Changes to a minibinder against bacterial 4-carboxymuconolactone decarboxylase

The target was a bacterial 4-carboxymuconolactone decarboxylase, with this sequence: MNDEQFDKGLKVRREVMGDAFVDRALANLDDFTRPLQELVTGYAWGEIWTRPGLDRRTRSLLNLGMLAALNRGTEFKGHVRGALNNGCTREEIVEVLLQAAVYCGMPAGVEAFRNAKEVLDQIDTERRAADQA

The starting minibinder, and first parent, was: SEEIEEIIEEIEELIDGDPEEAFERYSDDLKQFFYEEFGDENYDADMAAYNLSEEELKAILRAFIKYLRRNA

Modelled complex:
Amino acid sequence: MNDEQFDKGLKVRREVMGDAFVDRALANLDDFTRPLQELVTGYAWGEIWTRPGLDRRTRSLLNLGMLAALNRGTEFKGHVRGALNNGCTREEIVEVLLQAAVYCGMPAGVEAFRNAKEVLDQIDTERRAADQA
Amino acid sequence: SEEIEEIIEEIEELIDGDPEEAFERYSDDLKQFFYEEFGDENYDADMAAYNLSEEELKAILRAFIKYLRRNA
């Protein structure tokens, strides 16, 4: 993975997941995790996310469905914020989770709805708290 | 009240330089703040510290300090 591909991936990752998220992900680099971060940023974000066959909004919605099916709650919650940053709507997220519940299992769908609601409620309360500052 | 004042002082020392540390250190107190003020029973301060910008964290911490002073 070359520096150009890494920088390309970093730009996309920041645009989708947010600068703060990426800064903190990279702040914890060490010799053990560096190869993983090169693969994540350089390949996943720099090569796959930049392919023209699916746009970024569609990739965000697809990721939510896959993470819900895999029951990856932490990654799922991060990508709920990423999908909203990327221009997906709350209504589109509902549709994805309904699809996942039907095709991948109702228990996974219920958990995904719970996790998404926690993130959406937290976004709303964080805005209210910041407005009171 | 002495404990609350100590928390306020530590947050005021952290807020401009390391607001993420304030969220990590006082995560349980922040969860109580969001529960009491906004009814958020599931607030995740660690997720906030990881996802929010420093300016967003500072704004929330200022609101939290006001809450602590009201309850001192």
């Amino acid at each position: 993975m070359n520096d150009e591909q890494f920088d390309k991936g970093l730009k996309v990752r920041r645009e989708v997941m947010g600068d703060a998220f990426v800064d903190r992900a990279l702040a914890n680099l060490d010799d053990f995790t560096r190869p993983l971060q090169e693969l994540v940023t350089g390949y996943a974000w720099g090569e796959i996310w930049t392919r023209p066959g699916l746009d970024r909004r569609t990739r965000s919605l697809l990721n939510l469905g896959m993470l819900a099916a895999l029951n990856r709650g932490t990654e799922f919650k991060g990508h709920v914020r990423g999908a909203l940053n990327n221009g997906c709507t709350r209504e589109e997220i509902v549709e994805v989770l309904l699809q996942a519940a039907v095709y991948c299992g109702m228990p996974a769908g219920v958990e995904a709805f719970r996790n998404a609601k926690e993130v959406l409620d937290q976004i709303d309360t964080e805005r209210r708290a910041a407005d009171q500052a | 009240s002495e404990e609350i004042e100590e928390i306020i002082e530590e947050i005021e020392e952290l807020i401009d330089g390391d607001p993420e540390e304030a969220f990590e250190r006082y995560s349980d107190d922040l969860k109580q703040f969001f529960y009491e003020e906004f009814g958020d029973e599931n607030y995740d301060a660690d997720m906030a510290a990881y996802n929010l910008s420093e300016e967003e964290l500072k704004a929330i911490l200022r609101a939290f300090i006001k809450y602590l002073r009201r309850n001192a």

All structures and binding effects here were computed rather than measured, and may be mistaken.

Given N42L, the first mutant was expected to fall far short of the parent in binding the target. The binder's loop residue N42 had rested against the target's E118, and with leucine the complex could not be modelled reliably. A purely hydrophobic side chain may have been a poor neighbor for that carboxylate.

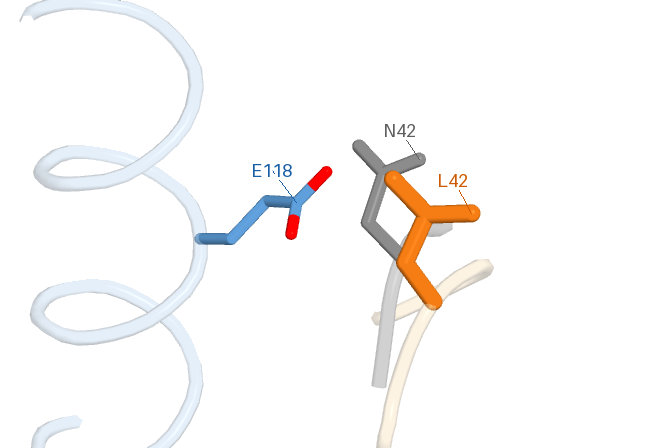
N42L beside the target's E118, with the old side chain in gray, the new one in orange and target residues in blue. Dashes in these pictures mark polar contacts in a single prediction; the description keeps to bonds found in a majority of the models.

K66E: no appreciable change in predicted binding. In the binder's fourth helix, K66 had donated a hydrogen bond to the backbone of the target's Q132, whereas glutamate made no lasting contact. That bond apparently contributed little. The parent kept its lysine.

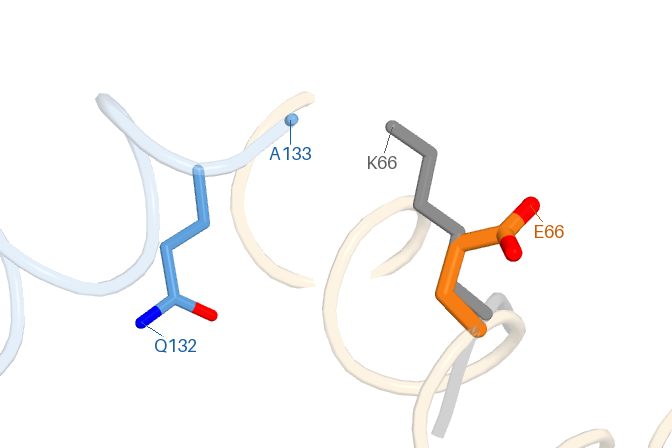
K66E with the target's Q132 and A133.

Y43F, when compared with the parent, produced much looser predicted binding. The binder's loop tyrosine had lain against the target's Q122 and E126 and hydrogen-bonded to E126. Phenylalanine lacks the hydroxyl, and this mutant had no dependable bound structure, which suggested that the bond helped to seat the loop in this parent.

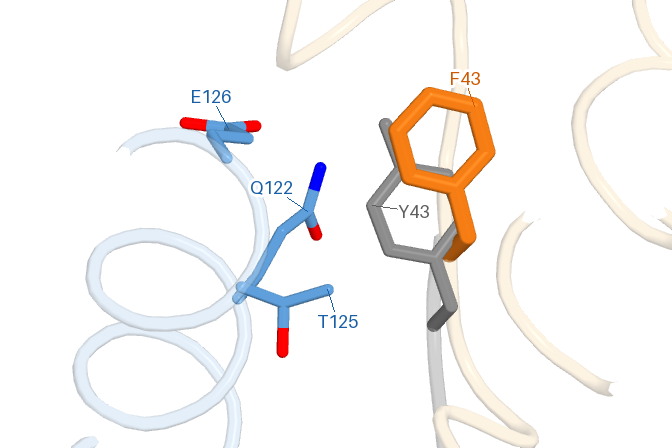
Y43F with the target's Q122, T125 and E126.

With Y50F, the mutant was expected to roughly equal the parent. In the binder's third helix, phenylalanine preserved the packing on the target's F21 and R24 and the backbone hydrogen bond to R24. It gave up the tyrosine's bond to the backbone of A25 but packed on that residue instead, perhaps an even trade here. The change was not kept.

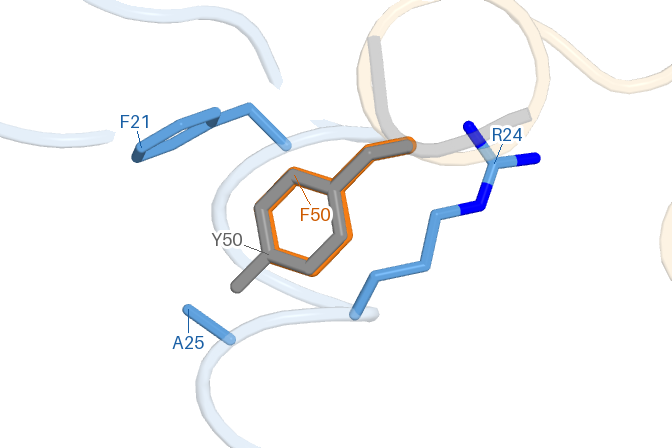
Y50F with the target's F21, R24 and A25.

A63G: a worse binder, by prediction. The alanine in the binder's fourth helix had nestled against the target's A129 and A133, while glycine only grazed them and Q132. Removing the side chain probably loosened this close fit, and glycine also tends to destabilize helices.

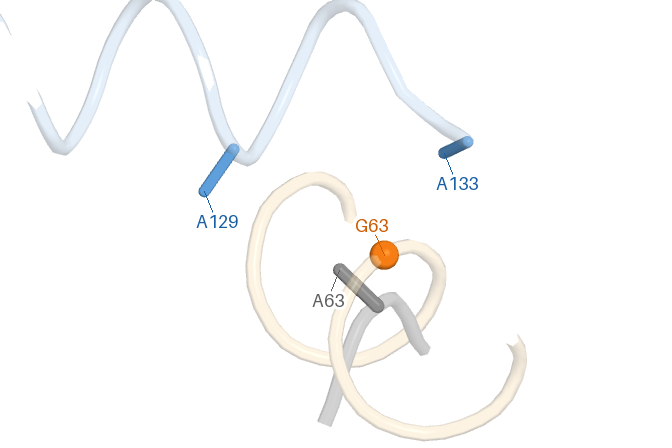
A63G with the target's A129 and A133.

A49Y, set against the parent, gave much weaker predicted binding. A49, in the binder's third helix, had hydrogen-bonded through its backbone to the target's R24. With tyrosine, no convincing complex emerged. There may have been too little room for a ring where the main chain came so close to the target.

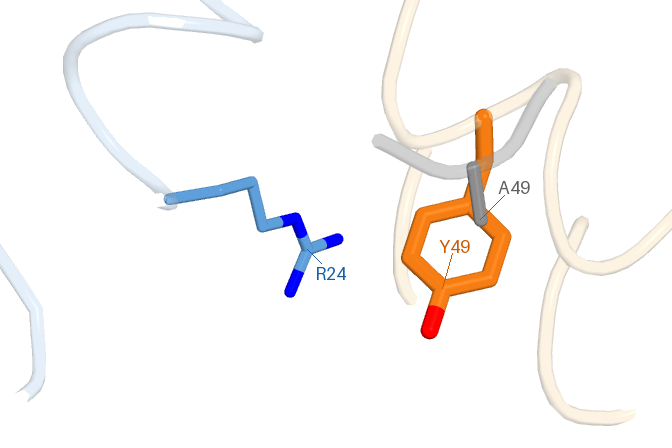
A49Y with the target's R24.

Given E20R, binding was expected to fall well below the parent's. E20, in the binder's second helix, had formed a salt bridge with the target's R24, whereas arginine merely brushed the target's A20. Despite new contacts elsewhere, the binder also lost the A49 bond to R24 and its packing on the target's E118 and V119. Putting like charges together probably unsettled the interface around R24.

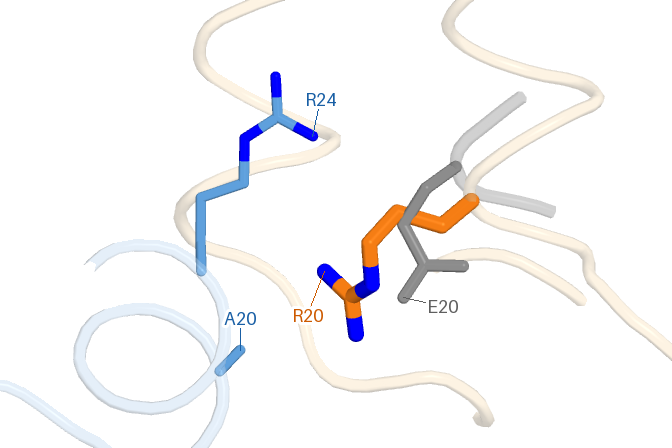
E20R with the target's A20 and R24.

A63S: a better binder, as modelled. Where alanine had only packed, serine hydrogen-bonded to the backbone of the target's A129 and A133, and the binder's I60 gained packing on A129 and A130. Serine seemed small enough for the gap while offering a hydroxyl to the end of the target's helix. This mutant became the parent.

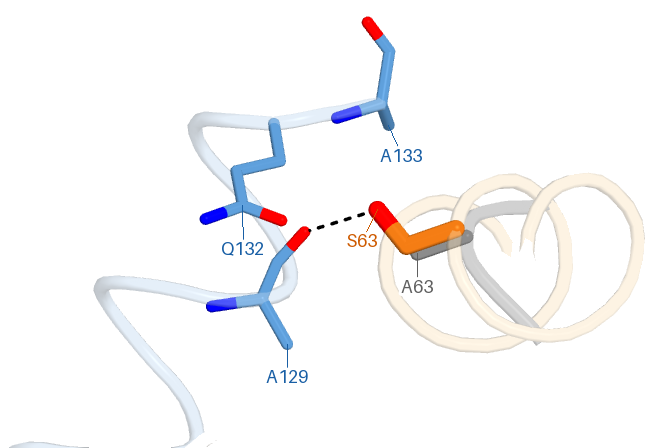
A63S with the target's A129, Q132 and A133.

Y43F, compared with the parent now carrying S63, produced far looser predicted binding. Phenylalanine still touched the target's Q122 but no longer held E126. The binder's F34 also lost E126, and its Y50 lost hydrogen bonds to the target's R24 and A25. In this background, removing the hydroxyl alone seemed to disturb both target helices' contacts with the binder.

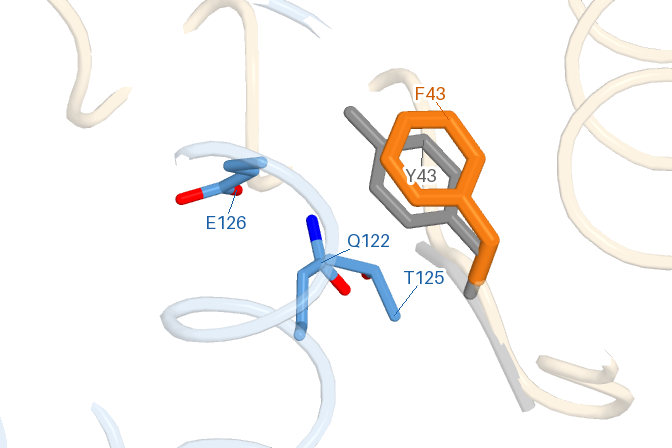
Y43F in the S63 parent, with the target's Q122, T125 and E126.

With F34L, the mutant was expected to bind less well than the parent. The ring in the binder's second helix had spanned the target's T125, E126 and A129, but leucine reached only T125. Packing shifted elsewhere too, with losses at the target's R24, E118 and V119. The smaller side chain probably could not cover the same stretch of helix.

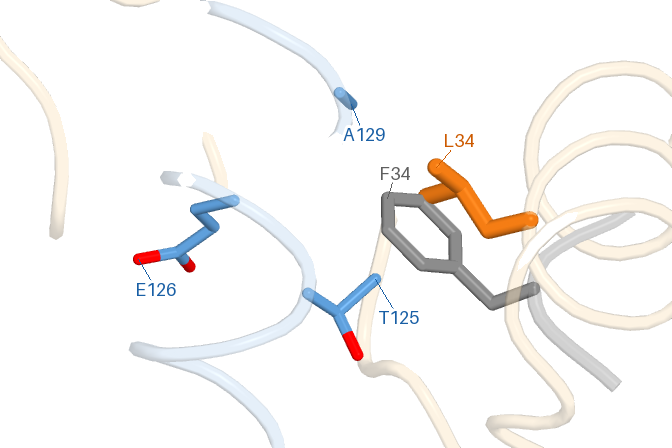
F34L with the target's T125, E126 and A129.

D40N: a stronger binder in the prediction. At this binder loop position, both residues packed on and hydrogen-bonded to the target's T125, so the contacts did not explain the gain. Removing a negative charge may have eased repulsion from an acidic target helix bearing E118, D121 and E126. N40 joined S63 in the new parent.

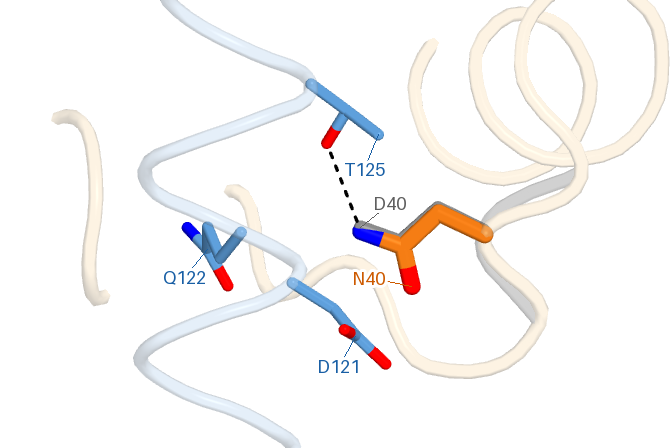
D40N with the target's D121, Q122 and T125.

E54L, relative to the parent, gave much looser modelled binding. E54, in the binder's fourth helix, had only skimmed the target's R24, and leucine made no consistent contact. The binder's F34, N42 and D44 lost their respective contacts with the target's E126, E118 and Q122. So slight an original contact hardly accounted for this, although the glutamate may have attracted R24 from a distance.

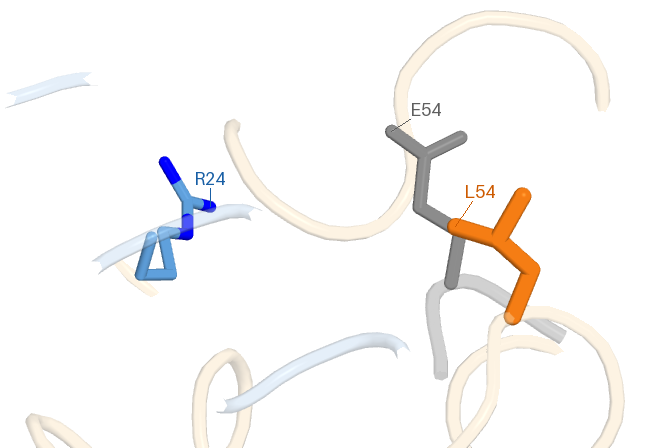
E54L with the target's R24.

Given L52D, the mutant was expected to fall far behind the parent. The binder's loop residue L52 had linked two target helices, bonding through its backbone to R24 and packing on E126. Aspartate left the binding mode uncertain. It plausibly removed hydrophobic packing while bringing a negative charge up against E126.

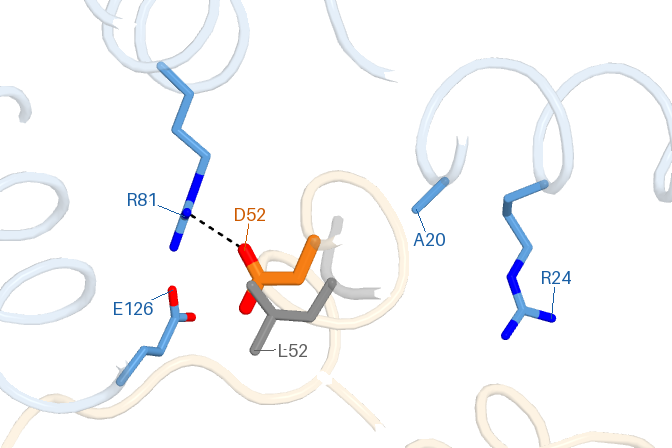
L52D with the target's A20, R24, R81 and E126.

Y50F in the parent carrying N40 and S63: a much worse binder, by prediction. Phenylalanine still packed on the target's R24 but lost the hydrogen bonds to R24 and A25, and a bond between backbones replaced its packing on F21. The binder's F34 and N42 lost contacts too. Since the same change had been neutral earlier, the hydroxyl's value seemed to depend on the rest of the binder.

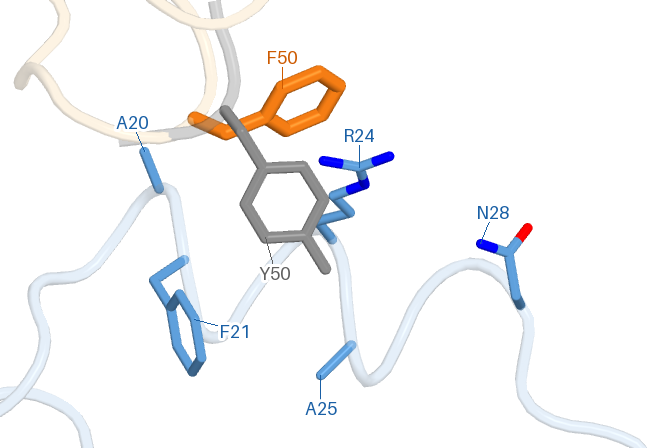
Y50F with the target's A20, F21, R24, A25 and N28.

A49D, when compared with the parent, produced far weaker predicted binding. The binder's alanine had bonded to the target's R24 through its backbone, and aspartate, like tyrosine before it, yielded no trustworthy complex. Even with basic target residues nearby, the site apparently had little tolerance for a larger side chain, aromatic or charged.

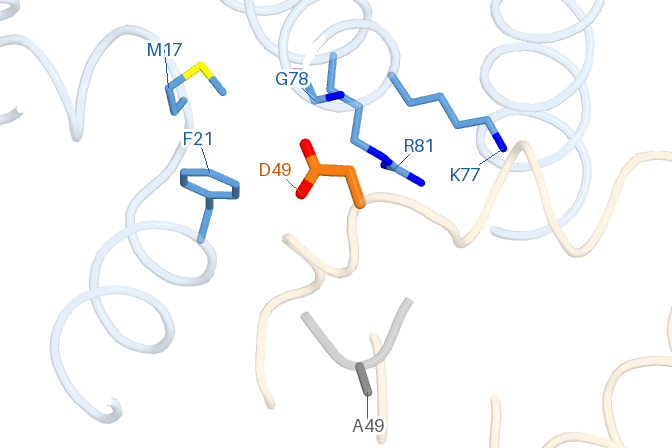
A49D laid onto the parent's pose, with the target's M17, F21, K77, G78 and R81.

With L57K, the mutant was expected to fall short of the parent. L57, in the binder's fourth helix, had made only glancing contact with the target's R24, and lysine made no stable contact. Yet the binder's E20 lost its packing on R24, and A49 and Y50 lost their backbone bonds to it. A nearby positive charge may have displaced the arginine, or the leucine may have been supporting the binder's fold.

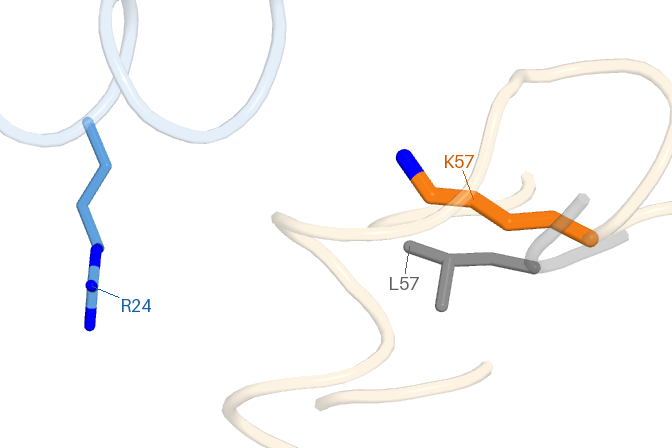
L57K with the target's R24.

F38M: a far poorer binder, as computed. In the binder's second helix, methionine retained the ring's packing on the target's T125, R128, A129 and Q132 and added a backbone hydrogen bond to R128, so local contacts did not explain the drop. The binder's E20, F34 and N42 lost packing, however, hinting that the rigid ring had helped to orient the whole binder.

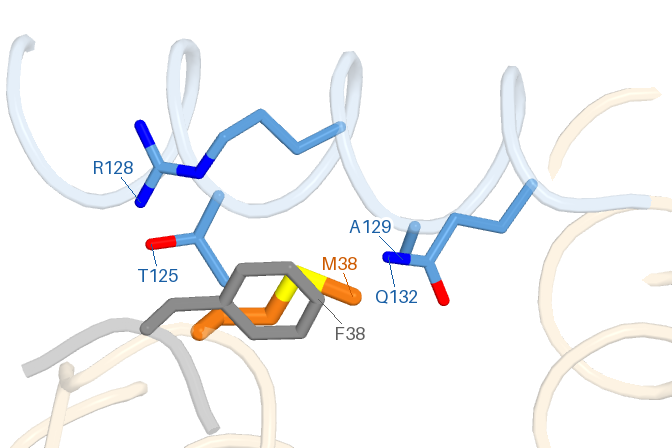
F38M with the target's T125, R128, A129 and Q132.

N42T, Y43F and N51Y together, compared with the parent, produced tighter predicted binding. In the binder's loop, T42 kept the packing on the target's E118, while F43 kept Q122 but gave up E126. In the third helix, N51 had touched only the target's R81, whereas Y51 also reached F21 and G78, and the binder's M47 gained R81. Broader aromatic packing may have offset the lost bond to E126, but no single change could be credited. Y43F had been strongly unfavorable alone, so its effect probably depended on its companions. All three changes passed into the new parent.

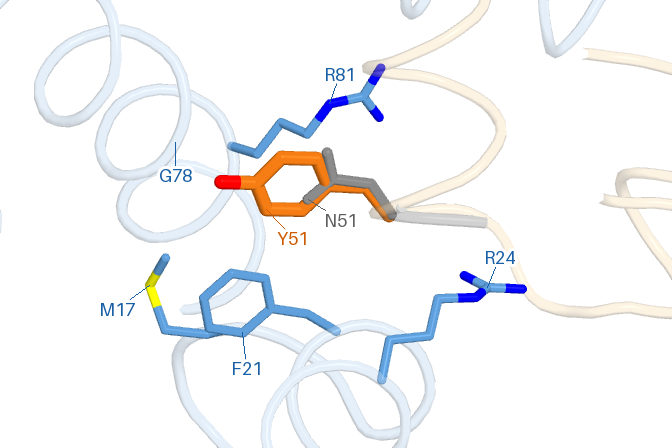
N51Y with the target's M17, F21, R24, G78 and R81.

Given A48Q, the mutant was expected to bind much more weakly than the parent. In the binder's third helix, A48 had only just reached the target's Q122 and E126. Glutamine packed on both and hydrogen-bonded to E126, and the binder's N40 and T42 gained bonds as well. But F34 lost the target's E126, and F43 and D44 lost Q122. The longer side chain seemed to make its contacts by crowding out better ones.

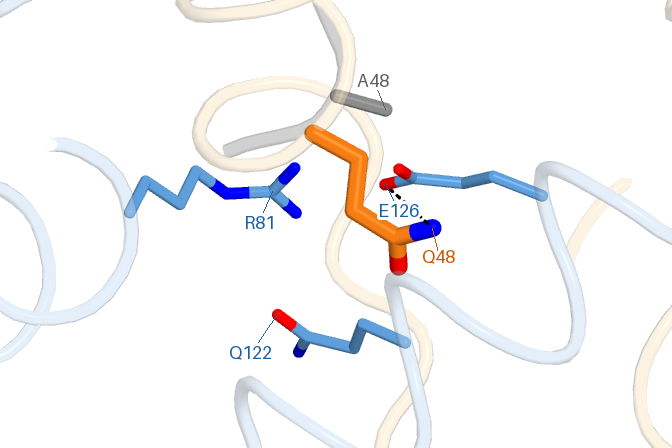
A48Q with the target's R81, Q122 and E126.

The best design overall carried D40N, N42T, Y43F, N51Y and A63S. It was predicted to bind far better than the starting design, with a confidently modelled interface, and its sequence was: SEEIEEIIEEIEELIDGDPEEAFERYSDDLKQFFYEEFGNETFDADMAAYYLSEEELKAILRSFIKYLRRNA

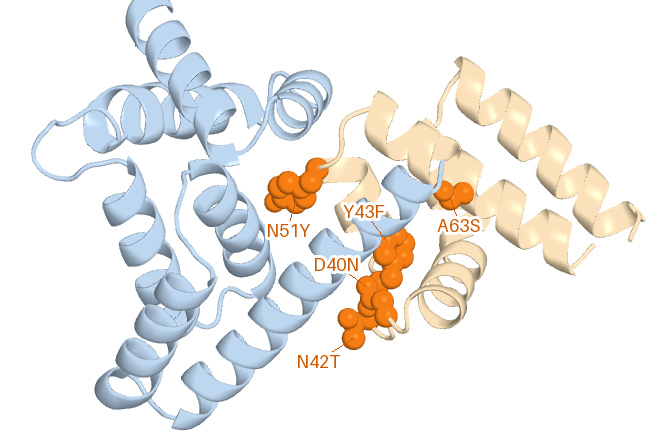
The final complex, with the target in pale blue, the binder in pale orange and the side chains that differ from the start as orange spheres.

Along the target's last helix, from E118 to its end beside A133, the predictions favored a binder with aromatic F34 and F38 covering the surface around T125 and A129. They preferred neutral asparagine to aspartate at binder position 40, and a small hydrogen-bonding serine at 63, while the bond from K66 appeared dispensable. Leucine at 42 was disfavored. Position 43 did best left as tyrosine unless changed together with T42 and Y51, the combination that also extended packing over the target's F21, G78 and R81.

Around the target's R24, the predictions favored acidic residues at binder positions 20 and 54, leucines at 52 and 57, and undisturbed backbone hydrogen bonds from 49, 50 and 52, with tyrosine the safer ring at 50. They argued against positive charge near R24, negative charge at 52, glycine at 63, and enlarging the alanines at 48 and 49. Added contacts did not improve predicted binding when they came at the expense of established ones.